Mutations in a nanobody against an anti-sigma factor antagonist

The target was an anti-sigma factor antagonist from Cyanophyceae: MITYRKGNSVLIQPKGHLDLEGGMTLKHKLTEVICDRHDLCIVDLTEVEFIDSAGLTALIYGLNLALENGCRLTLHNPHPSVKLVFEITQLDQVFEIVESTQLEQDFSAMPELIFTAVPLVSAA

The starting binder was a nanobody, numbered sequentially along its chain: QVQLVESGGGLVQPGGSLRLSCAASGFTFSDYVMGWYRQAPGKQRELVARFGNESRIYYADSVKGRFTISGDNAKNTVYLQMNSLKPEDTAVYYCNAQRYVIDIDDYAKRYWGQGTQVTVSS

A model of the two together, with the target as the first chain:
């Protein structure tokens, strides 16, 4: 799972299956990012081939946490099979789902994908 | 039944101000997270401002310092004060209400108003 950071925005790129294990990994990353006071959290689903109830639960957890913390959560480019799961569960009416061929251009403020470690310096 | 009705849009010159209102009915504010989105022609709808818990408020970077979201629980109304307006702010503005999702089977939905047009032009 790859994470990119630019300013107060974070891009998370899960890969493969959002099942019990993949969902837990995503849930922990979403918790870290959203509680670290980012304004925008992007989950890029381009490389996600499969999602089950455990994966959905992780995304719902992230959504609720984002709502509470004044963070925007967006889901990008779900595969048709994943999109169908969102439609059947009516979660497509809950999540902000974005279809894009060029993720960084959609946000214009992310001119490149710069991999950055978790912020090392805070003005505490 | 949730209903959201926006008002306060119009034509304004660059640098001007507008105040949008969203009258809500059919729900209790404490059950929903209220916010404002906008959609410019040919673009996707984007979140502009949304309440969080306590004093946590989301603002899009493009509007920080210029726009202020506020609410009046007695009137079931949410406001968007828009100052220092720019041509780039031209869009249809939508009020939004969203519930926390309890589980996968939850019927929770996002609710939208009909939109109010804001045009910033000389």
């Amino acid at each position: 799972m790859i994470t990119y950071r630019k300013g107060n925005s974070v891009l998370i790129q899960p890969k493969g299956h959002l099942d019990l294990e993949g969902g837990m990994t995503l849930k922990h990353k979403l918790t870290e990012v959203i509680c670290d006071r980012h304004d925008l959290c992007i989950v890029d689903l381009t490389e996600v081939e499969f999602i089950d109830s455990a994966g959905l639960t992780a995304l719902i957890y992230g959504l609720n946490l984002a709502l509470e913390n004044g963070c925007r959560l967006t889901l990008h480019n779900p595969h048709p099979s994943v999109k169908l799961v969102f439609e059947i569960t009516q979660l497509d009416q809950v999540f902000e789902i974005v279809e894009s061929t060029q993720l960084e251009q959609d946000f214009s403020a992310m001119p490149e994908l710069i991999f950055t470690a978790v912020p090392l310096v805070s003005a505490a | 039944q949730v209903q959201l009705v926006e008002s306060g849009g119009g034509l304004v010159q660059p640098g001007g101000s507008l105040r949008l209102s969203c009258a809500a009915s059919g729900f209790t504010f404490s059950d929903y997270v209220m916010g404002w989105y906008r959609q410019a022609p040919g673009k996707q709808r984007e979140l502009v401002a949304r309440f969080g818990n306590e004093s946590r408020i989301y603002y899009a970077d493009s509007v920080k310092g210029r726009f202020t979201i506020s609410g009046d629980n007695a009137k079931n109304t949410v406001y968007l004060q828009m100052n220092s307006l720019k041509p780039e702010d031209t869009a249809v503005y939508y009020c939004n209400a969203q519930r926390y999702v309890i589980d996968i089977d939850d019927y929770a939905k996002r609710y939208w108003g009909q939109g109010t047009q804001v045009t910033v032009s000389s």

All structures and changes in binding described here were predicted, not measured.

The first design carried Y100A, which improved predicted binding and became the reference. In the binder's CDR3 loop, Tyr100 had rested against Asn64, Leu67 and Glu68 of a target helix, which alanine only grazed. Binder Ile102 took over from Val101 in contacting target Ile60 and hydrogen bonding to Asn64, and also reached Leu63. Removing the ring may have let this version of the loop settle more favorably.

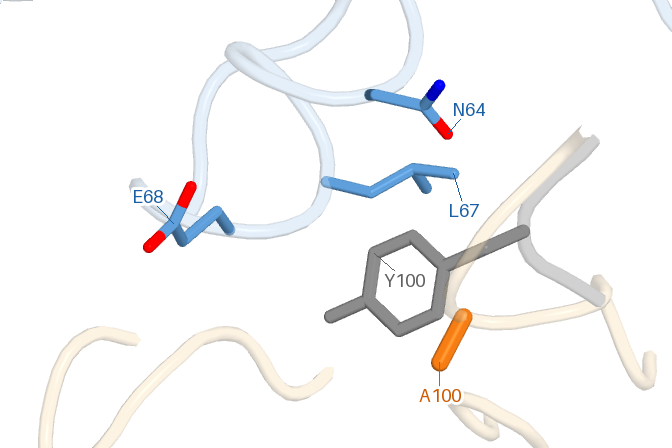
Y100A beside target Asn64, Leu67 and Glu68, with the old side chain gray, the new orange and the target blue. The close-ups each come from a single predicted structure, whose polar contacts are dashed; the text follows the consensus of the predictions, so the two can differ.

With R56T/Y58H in CDR2, predicted binding was reduced. Threonine escaped the like charge of target Arg37 but lost the hydrogen bond to Asn69, while histidine gave up the tyrosine's contact with target Arg72. The binder shifted, and its Lys64 lost a salt bridge to target Asp39.

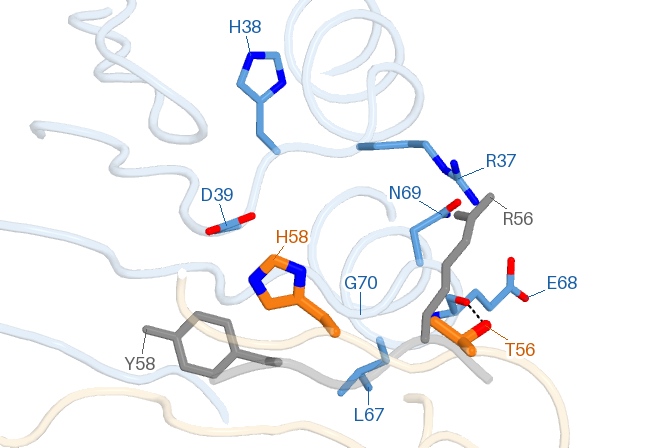
R56T/Y58H near target Arg37, Asp39, Asn69 and Gly70.

N53A/R99P improved predicted binding, and both mutations were carried forward. Ala53 in CDR2 kept the asparagine's packing and backbone hydrogen bond with target Glu68, and Pro99 in CDR3 only brushed target Leu67, as arginine had. These contacts did not explain the gain, although proline may have stiffened the loop.

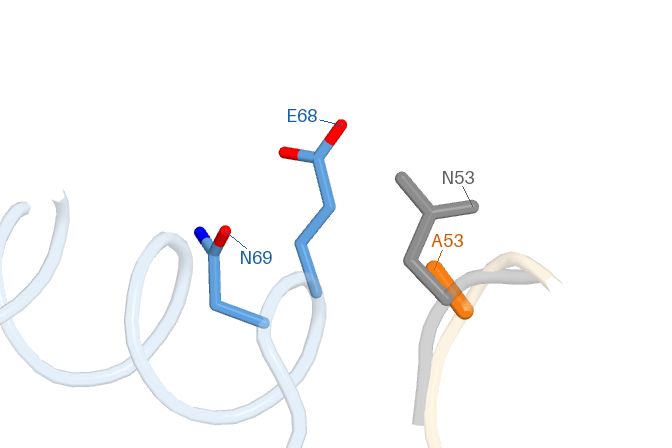
N53A beside target Glu68 and Asn69.

V101P/I102V/R110M, all in CDR3, greatly reduced predicted binding and left the binder's placement uncertain. In the reference, binder Val101 made little contact, Ile102 lay against the target's hydrophobic Ile60, Leu63 and Val94, and Arg110 hydrogen bonded to the target backbone at Gln93 and Phe95. The loss could not be assigned to one mutation.

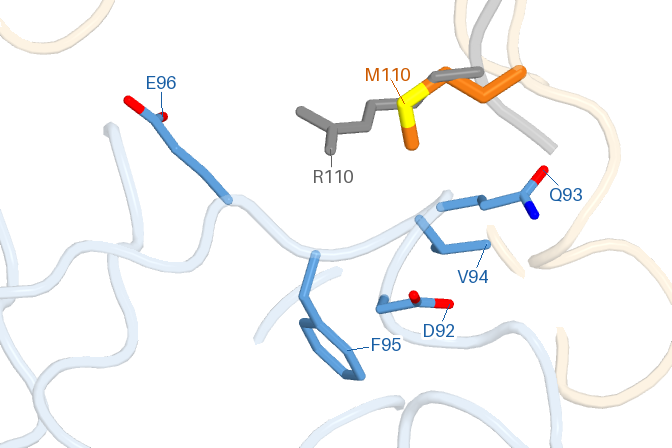
R110M laid onto the reference pose, near target Gln93, Val94 and Phe95.

For G52D/R56Q/Y58A/V101N, predicted binding fell sharply, and no reliable complex emerged. Binder Arg56 and Tyr58 had together covered target Arg37, Asp39, Asn69 and Arg72, whereas Gly52 and Val101 were marginal contacts. Shortening the two large side chains plausibly removed much of the support from CDR2.

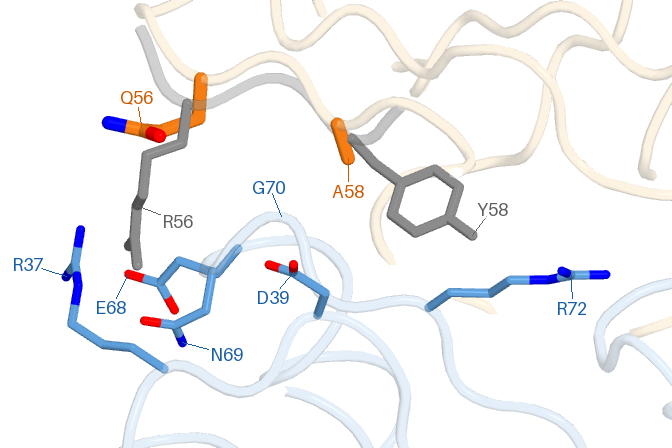
R56Q and Y58A superimposed on the reference pose, with target Arg37, Asp39, Asn69 and Arg72.

The design bearing A53T/R56K/Q98W/K109R showed greatly reduced predicted binding, with no dependable pose. The original residues had contacted target Glu68, Asn69, Leu67 and Gln93, respectively. Lysine preserves arginine's charge but not its hydrogen bonding geometry, and tryptophan may have been too bulky beside target Leu67.

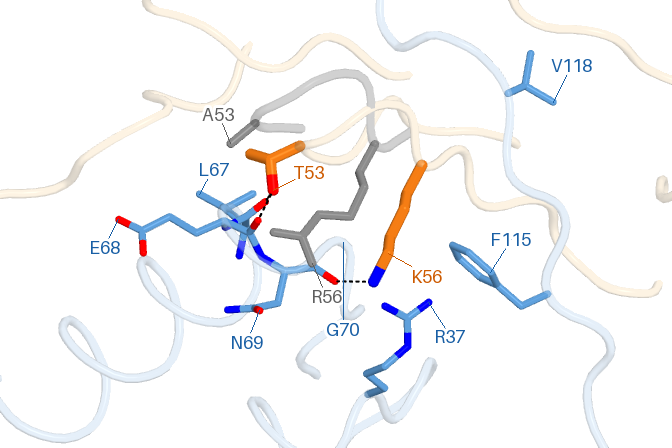
A53T and R56K with target Arg37, Leu67, Glu68 and Asn69.

V33I/Q98N/P99E/A100Y lowered predicted binding by a wide margin. Binder Gln98 had leaned on target Leu67, which Val33 in CDR1, Pro99 and Ala100 all touched lightly. Reshaping so much around one leucine may have spoiled the fit, but the new arrangement was too uncertain to tell.

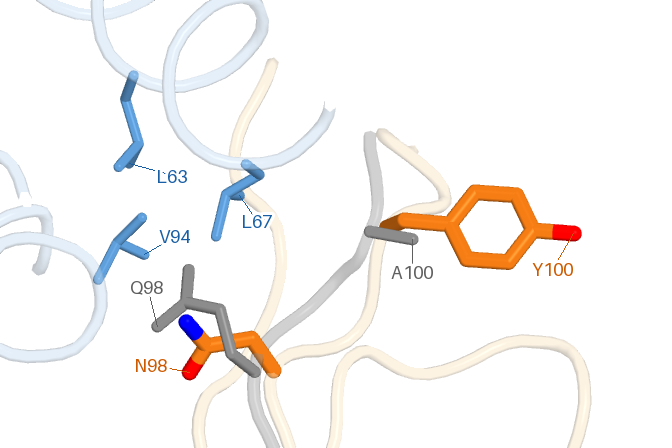
Q98N and A100Y placed on the reference pose, beside target Leu63, Leu67 and Val94.

After R50L/V101Y, predicted binding was much reduced and the binder had no clear position. Arg50 in CDR2 had both packed against target Leu67 and hydrogen bonded to the backbone of Cys71, a bond that a leucine side chain cannot make. The larger ring at binder position 101, near target Asn64, may also have contributed.

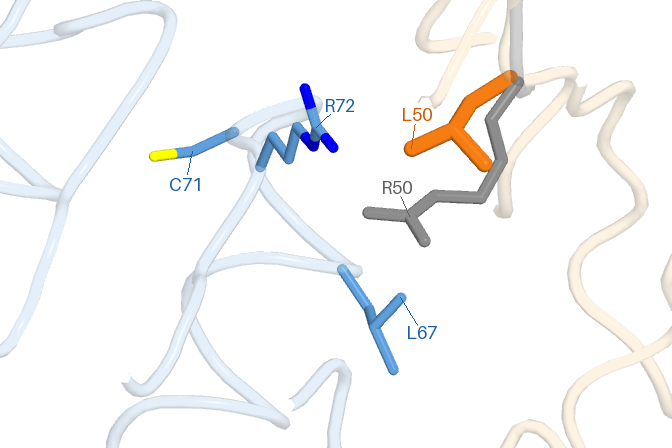
R50L overlaid on the reference pose, near target Leu67, Cys71 and Arg72.

Y58N/Q98Y/Y107R/R110D brought a large reduction in predicted binding, without a trustworthy pose. Binder Tyr58 had contacted target Asp39 and Arg72, and Gln98 target Leu67, while Tyr107 and Arg110 both met target Val94 and bonded to nearby backbone. Disturbing CDR2 and CDR3 together probably removed too much support.

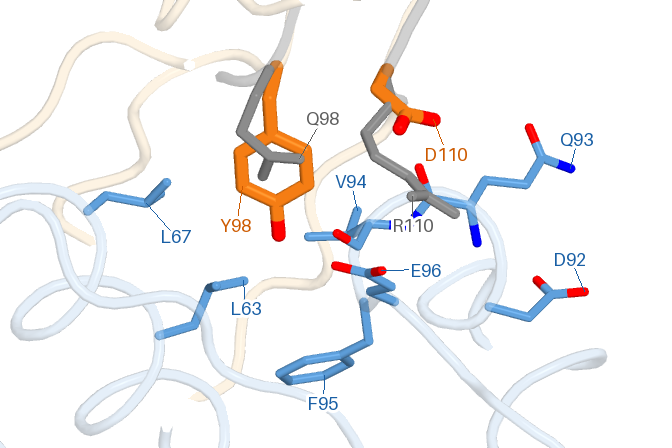
Q98Y and R110D laid onto the reference pose, with target Leu67, Gln93 and Val94.

With I57D/V101P/I102V, predicted binding improved, giving a new reference. Binder Val102 lost the isoleucine's contact with target Leu63 but kept Ile60, Val94 and the backbone hydrogen bond to Asn64. Binder Pro101 remained peripheral, Asp57 newly grazed target Gly70, and Ala100 settled against target Leu67. The same CDR3 pair had fared badly alongside R110M, so its effect apparently depended on the accompanying mutations.

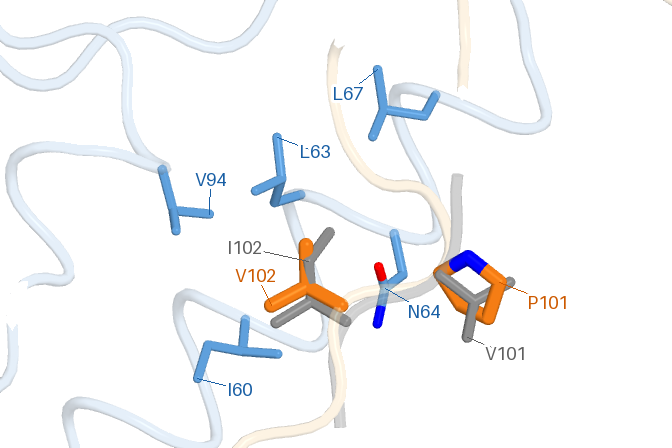
V101P and I102V beside target Ile60, Leu63, Asn64 and Val94.

V102N/Y107R strongly reduced predicted binding, and the complex could not be modelled with confidence. Binder Val102 had covered target Ile60 and Val94, and Tyr107 had lain against target Leu91 and Val94 while bonding to the Thr89 backbone. A polar asparagine probably suited the hydrophobic patch poorly, though its effect was not isolated.

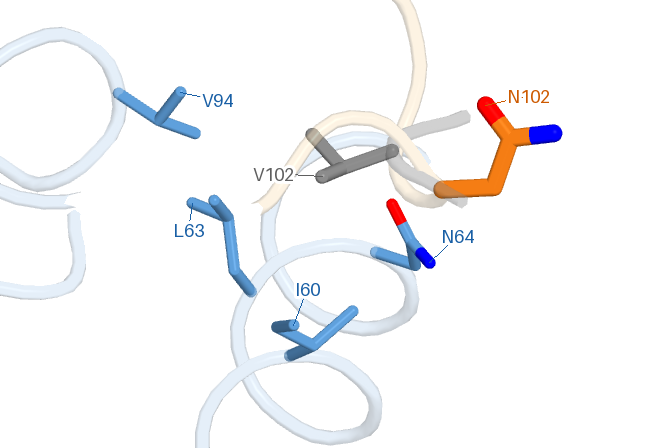
V102N superimposed on the reference pose, among target Ile60, Leu63, Asn64 and Val94.

The pair R56Q/P99E left predicted binding greatly reduced and the pose unresolved. In this reference, binder Arg56 formed a salt bridge with target Asp39 and hydrogen bonds to the backbone of Arg37, His38 and Asn69. Neutral glutamine could not supply the salt bridge, and binder Glu99 may have been unfavorable near the nonpolar target Leu67.

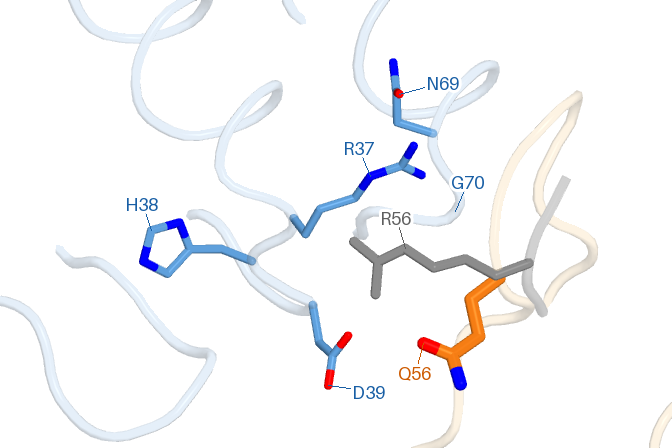
R56Q placed on the reference pose, near target Arg37, His38, Asp39 and Asn69.

R56Y/I104L reduced predicted binding. In a shifted pose, binder Tyr56 hydrogen bonded to target Arg37 and Gly70, and Leu104 in CDR3 reached target Leu56 as well as Ile60. These additions apparently did not repay the loss of the salt bridge to target Asp39 and of binder Ala100's packing against Leu67.

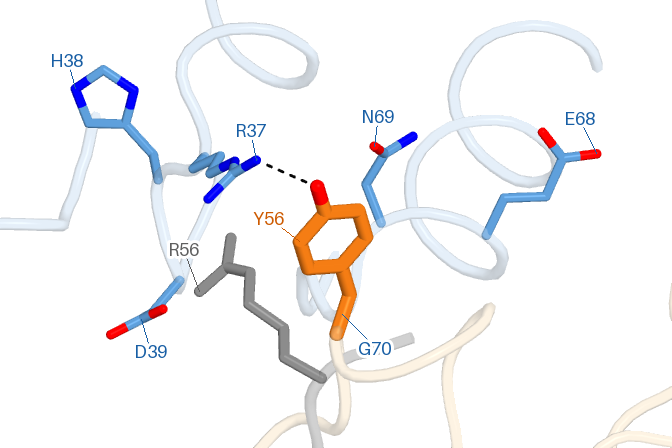
R56Y beside target Arg37, Asp39, Asn69 and Gly70.

When R50Q/R56G/D57N/Y58L was introduced into CDR2, predicted binding declined. Binder Gln50 only skimmed target Leu67, Gly56 and Asn57 made no lasting contact, and Leu58 met target Asp39 and Cys71 but lost the tyrosine's packing and hydrogen bond with Arg72. New hydrogen bonds from framework Tyr37 and Gln44 to target Glu96 and Glu99 seemed insufficient compensation.

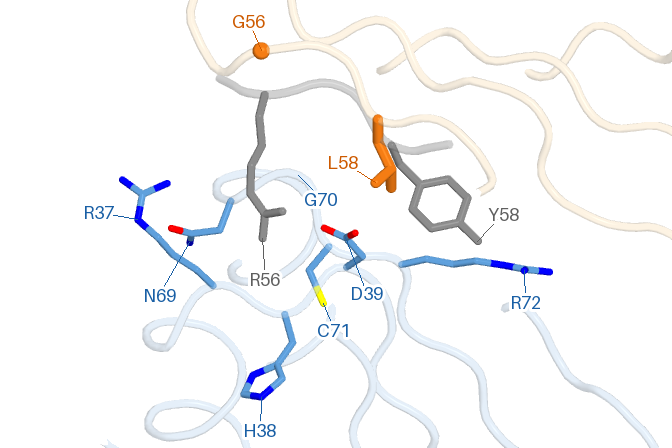
R56G and Y58L with target Arg37, Asp39, Cys71 and Arg72.

The single mutation Q98M reduced predicted binding. Methionine kept the contact with target Leu67 and added Val94, but binder Ala100 no longer packed against target Leu67, nor Arg56 against target Arg37. Glutamine's polar amide may have suited this position better, since it could hydrogen bond to the target's Val94 backbone, as in the starting design.

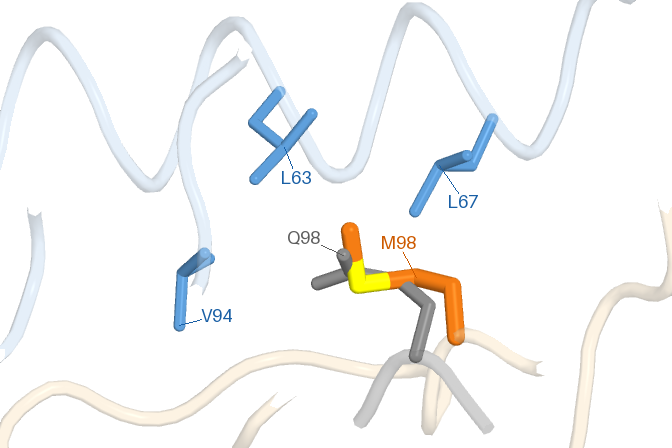
Q98M near target Leu63, Leu67 and Val94.

A100Y/Y107K/A108V/R110M improved predicted binding and became the reference. The restored Tyr100 spanned target Asn64, Leu67 and Glu68, now with a hydrogen bond to Glu68. Binder Met110 lost the arginine's side-chain hydrogen bonds but kept the backbone bond to target Gln93 and the packing against Val94. Lys107 gave up the tyrosine's contacts and, like Val108, hardly reached the target, while framework Tyr37 gained a bond to target Glu96. The remodelled loop may have accommodated Tyr100 better, but no mutation could be credited alone.

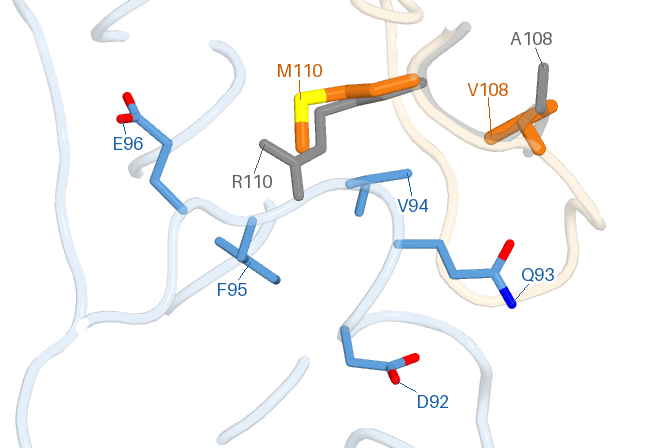
A108V and R110M beside target Gln93, Val94 and Phe95.

With Y100F/D103P/I104M, predicted binding dropped steeply. Phenylalanine lacks the hydroxyl available for bonding to target Glu68, and binder Ile104 had rested on target Ser53, Leu56 and Ile60, with Asp103 just grazing Ile60. The binder moved, bringing Phe100 against target Glu32 and Asp36, and Pro103 and Met104 near target His28. Lost contacts or a loop bent by proline could have been responsible.

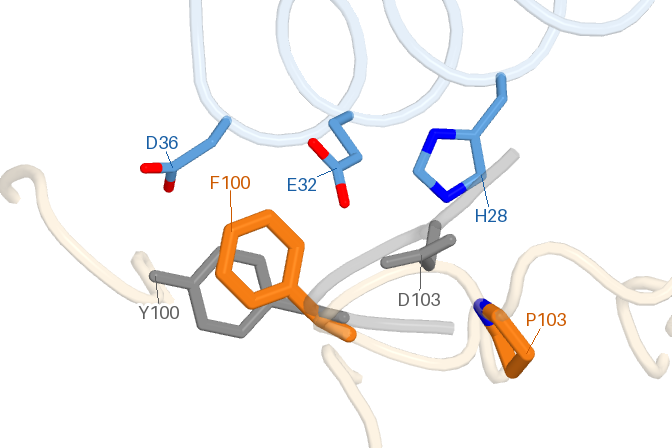
Y100F and D103P near target His28, Glu32 and Asp36, with the old binder laid onto the new pose.

The best design carried N53A/I57D/R99P/V101P/I102V/Y107K/A108V/R110M relative to the start, with greatly improved predicted binding and a confidently modelled interface.

Its sequence was: QVQLVESGGGLVQPGGSLRLSCAASGFTFSDYVMGWYRQAPGKQRELVARFGAESRDYYADSVKGRFTISGDNAKNTVYLQMNSLKPEDTAVYYCNAQPYPVDIDDKVKMYWGQGTQVTVSS

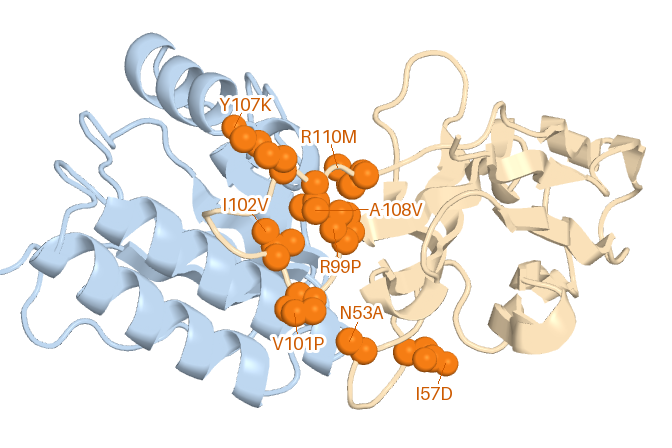
The whole final complex, with the target pale blue, the binder pale orange and side chains differing from the start as orange spheres.

The predictions favored a binder that covered the target's hydrophobic Ile60, Leu63, Leu67 and Val94 and made polar bonds around them. In CDR3, this meant valine or isoleucine at 102, isoleucine at 104, glutamine at 98, and a long side chain at 110 against target Val94, with its backbone bonded to Gln93. Either alanine or tyrosine served at binder position 100, depending on the surrounding loop.

In CDR2, the predictions favored Arg50 against target Leu67 and the Cys71 backbone, Arg56 bridging to target Asp39, and aromatic Tyr58 against target Arg72. Every design replacing one of these three lost predicted binding, although none was changed alone. Other changes to avoid were replacing binder Gln98 and, on the evidence of combined mutations only, putting a polar side chain at 102 or altering 100, 103 and 104 together.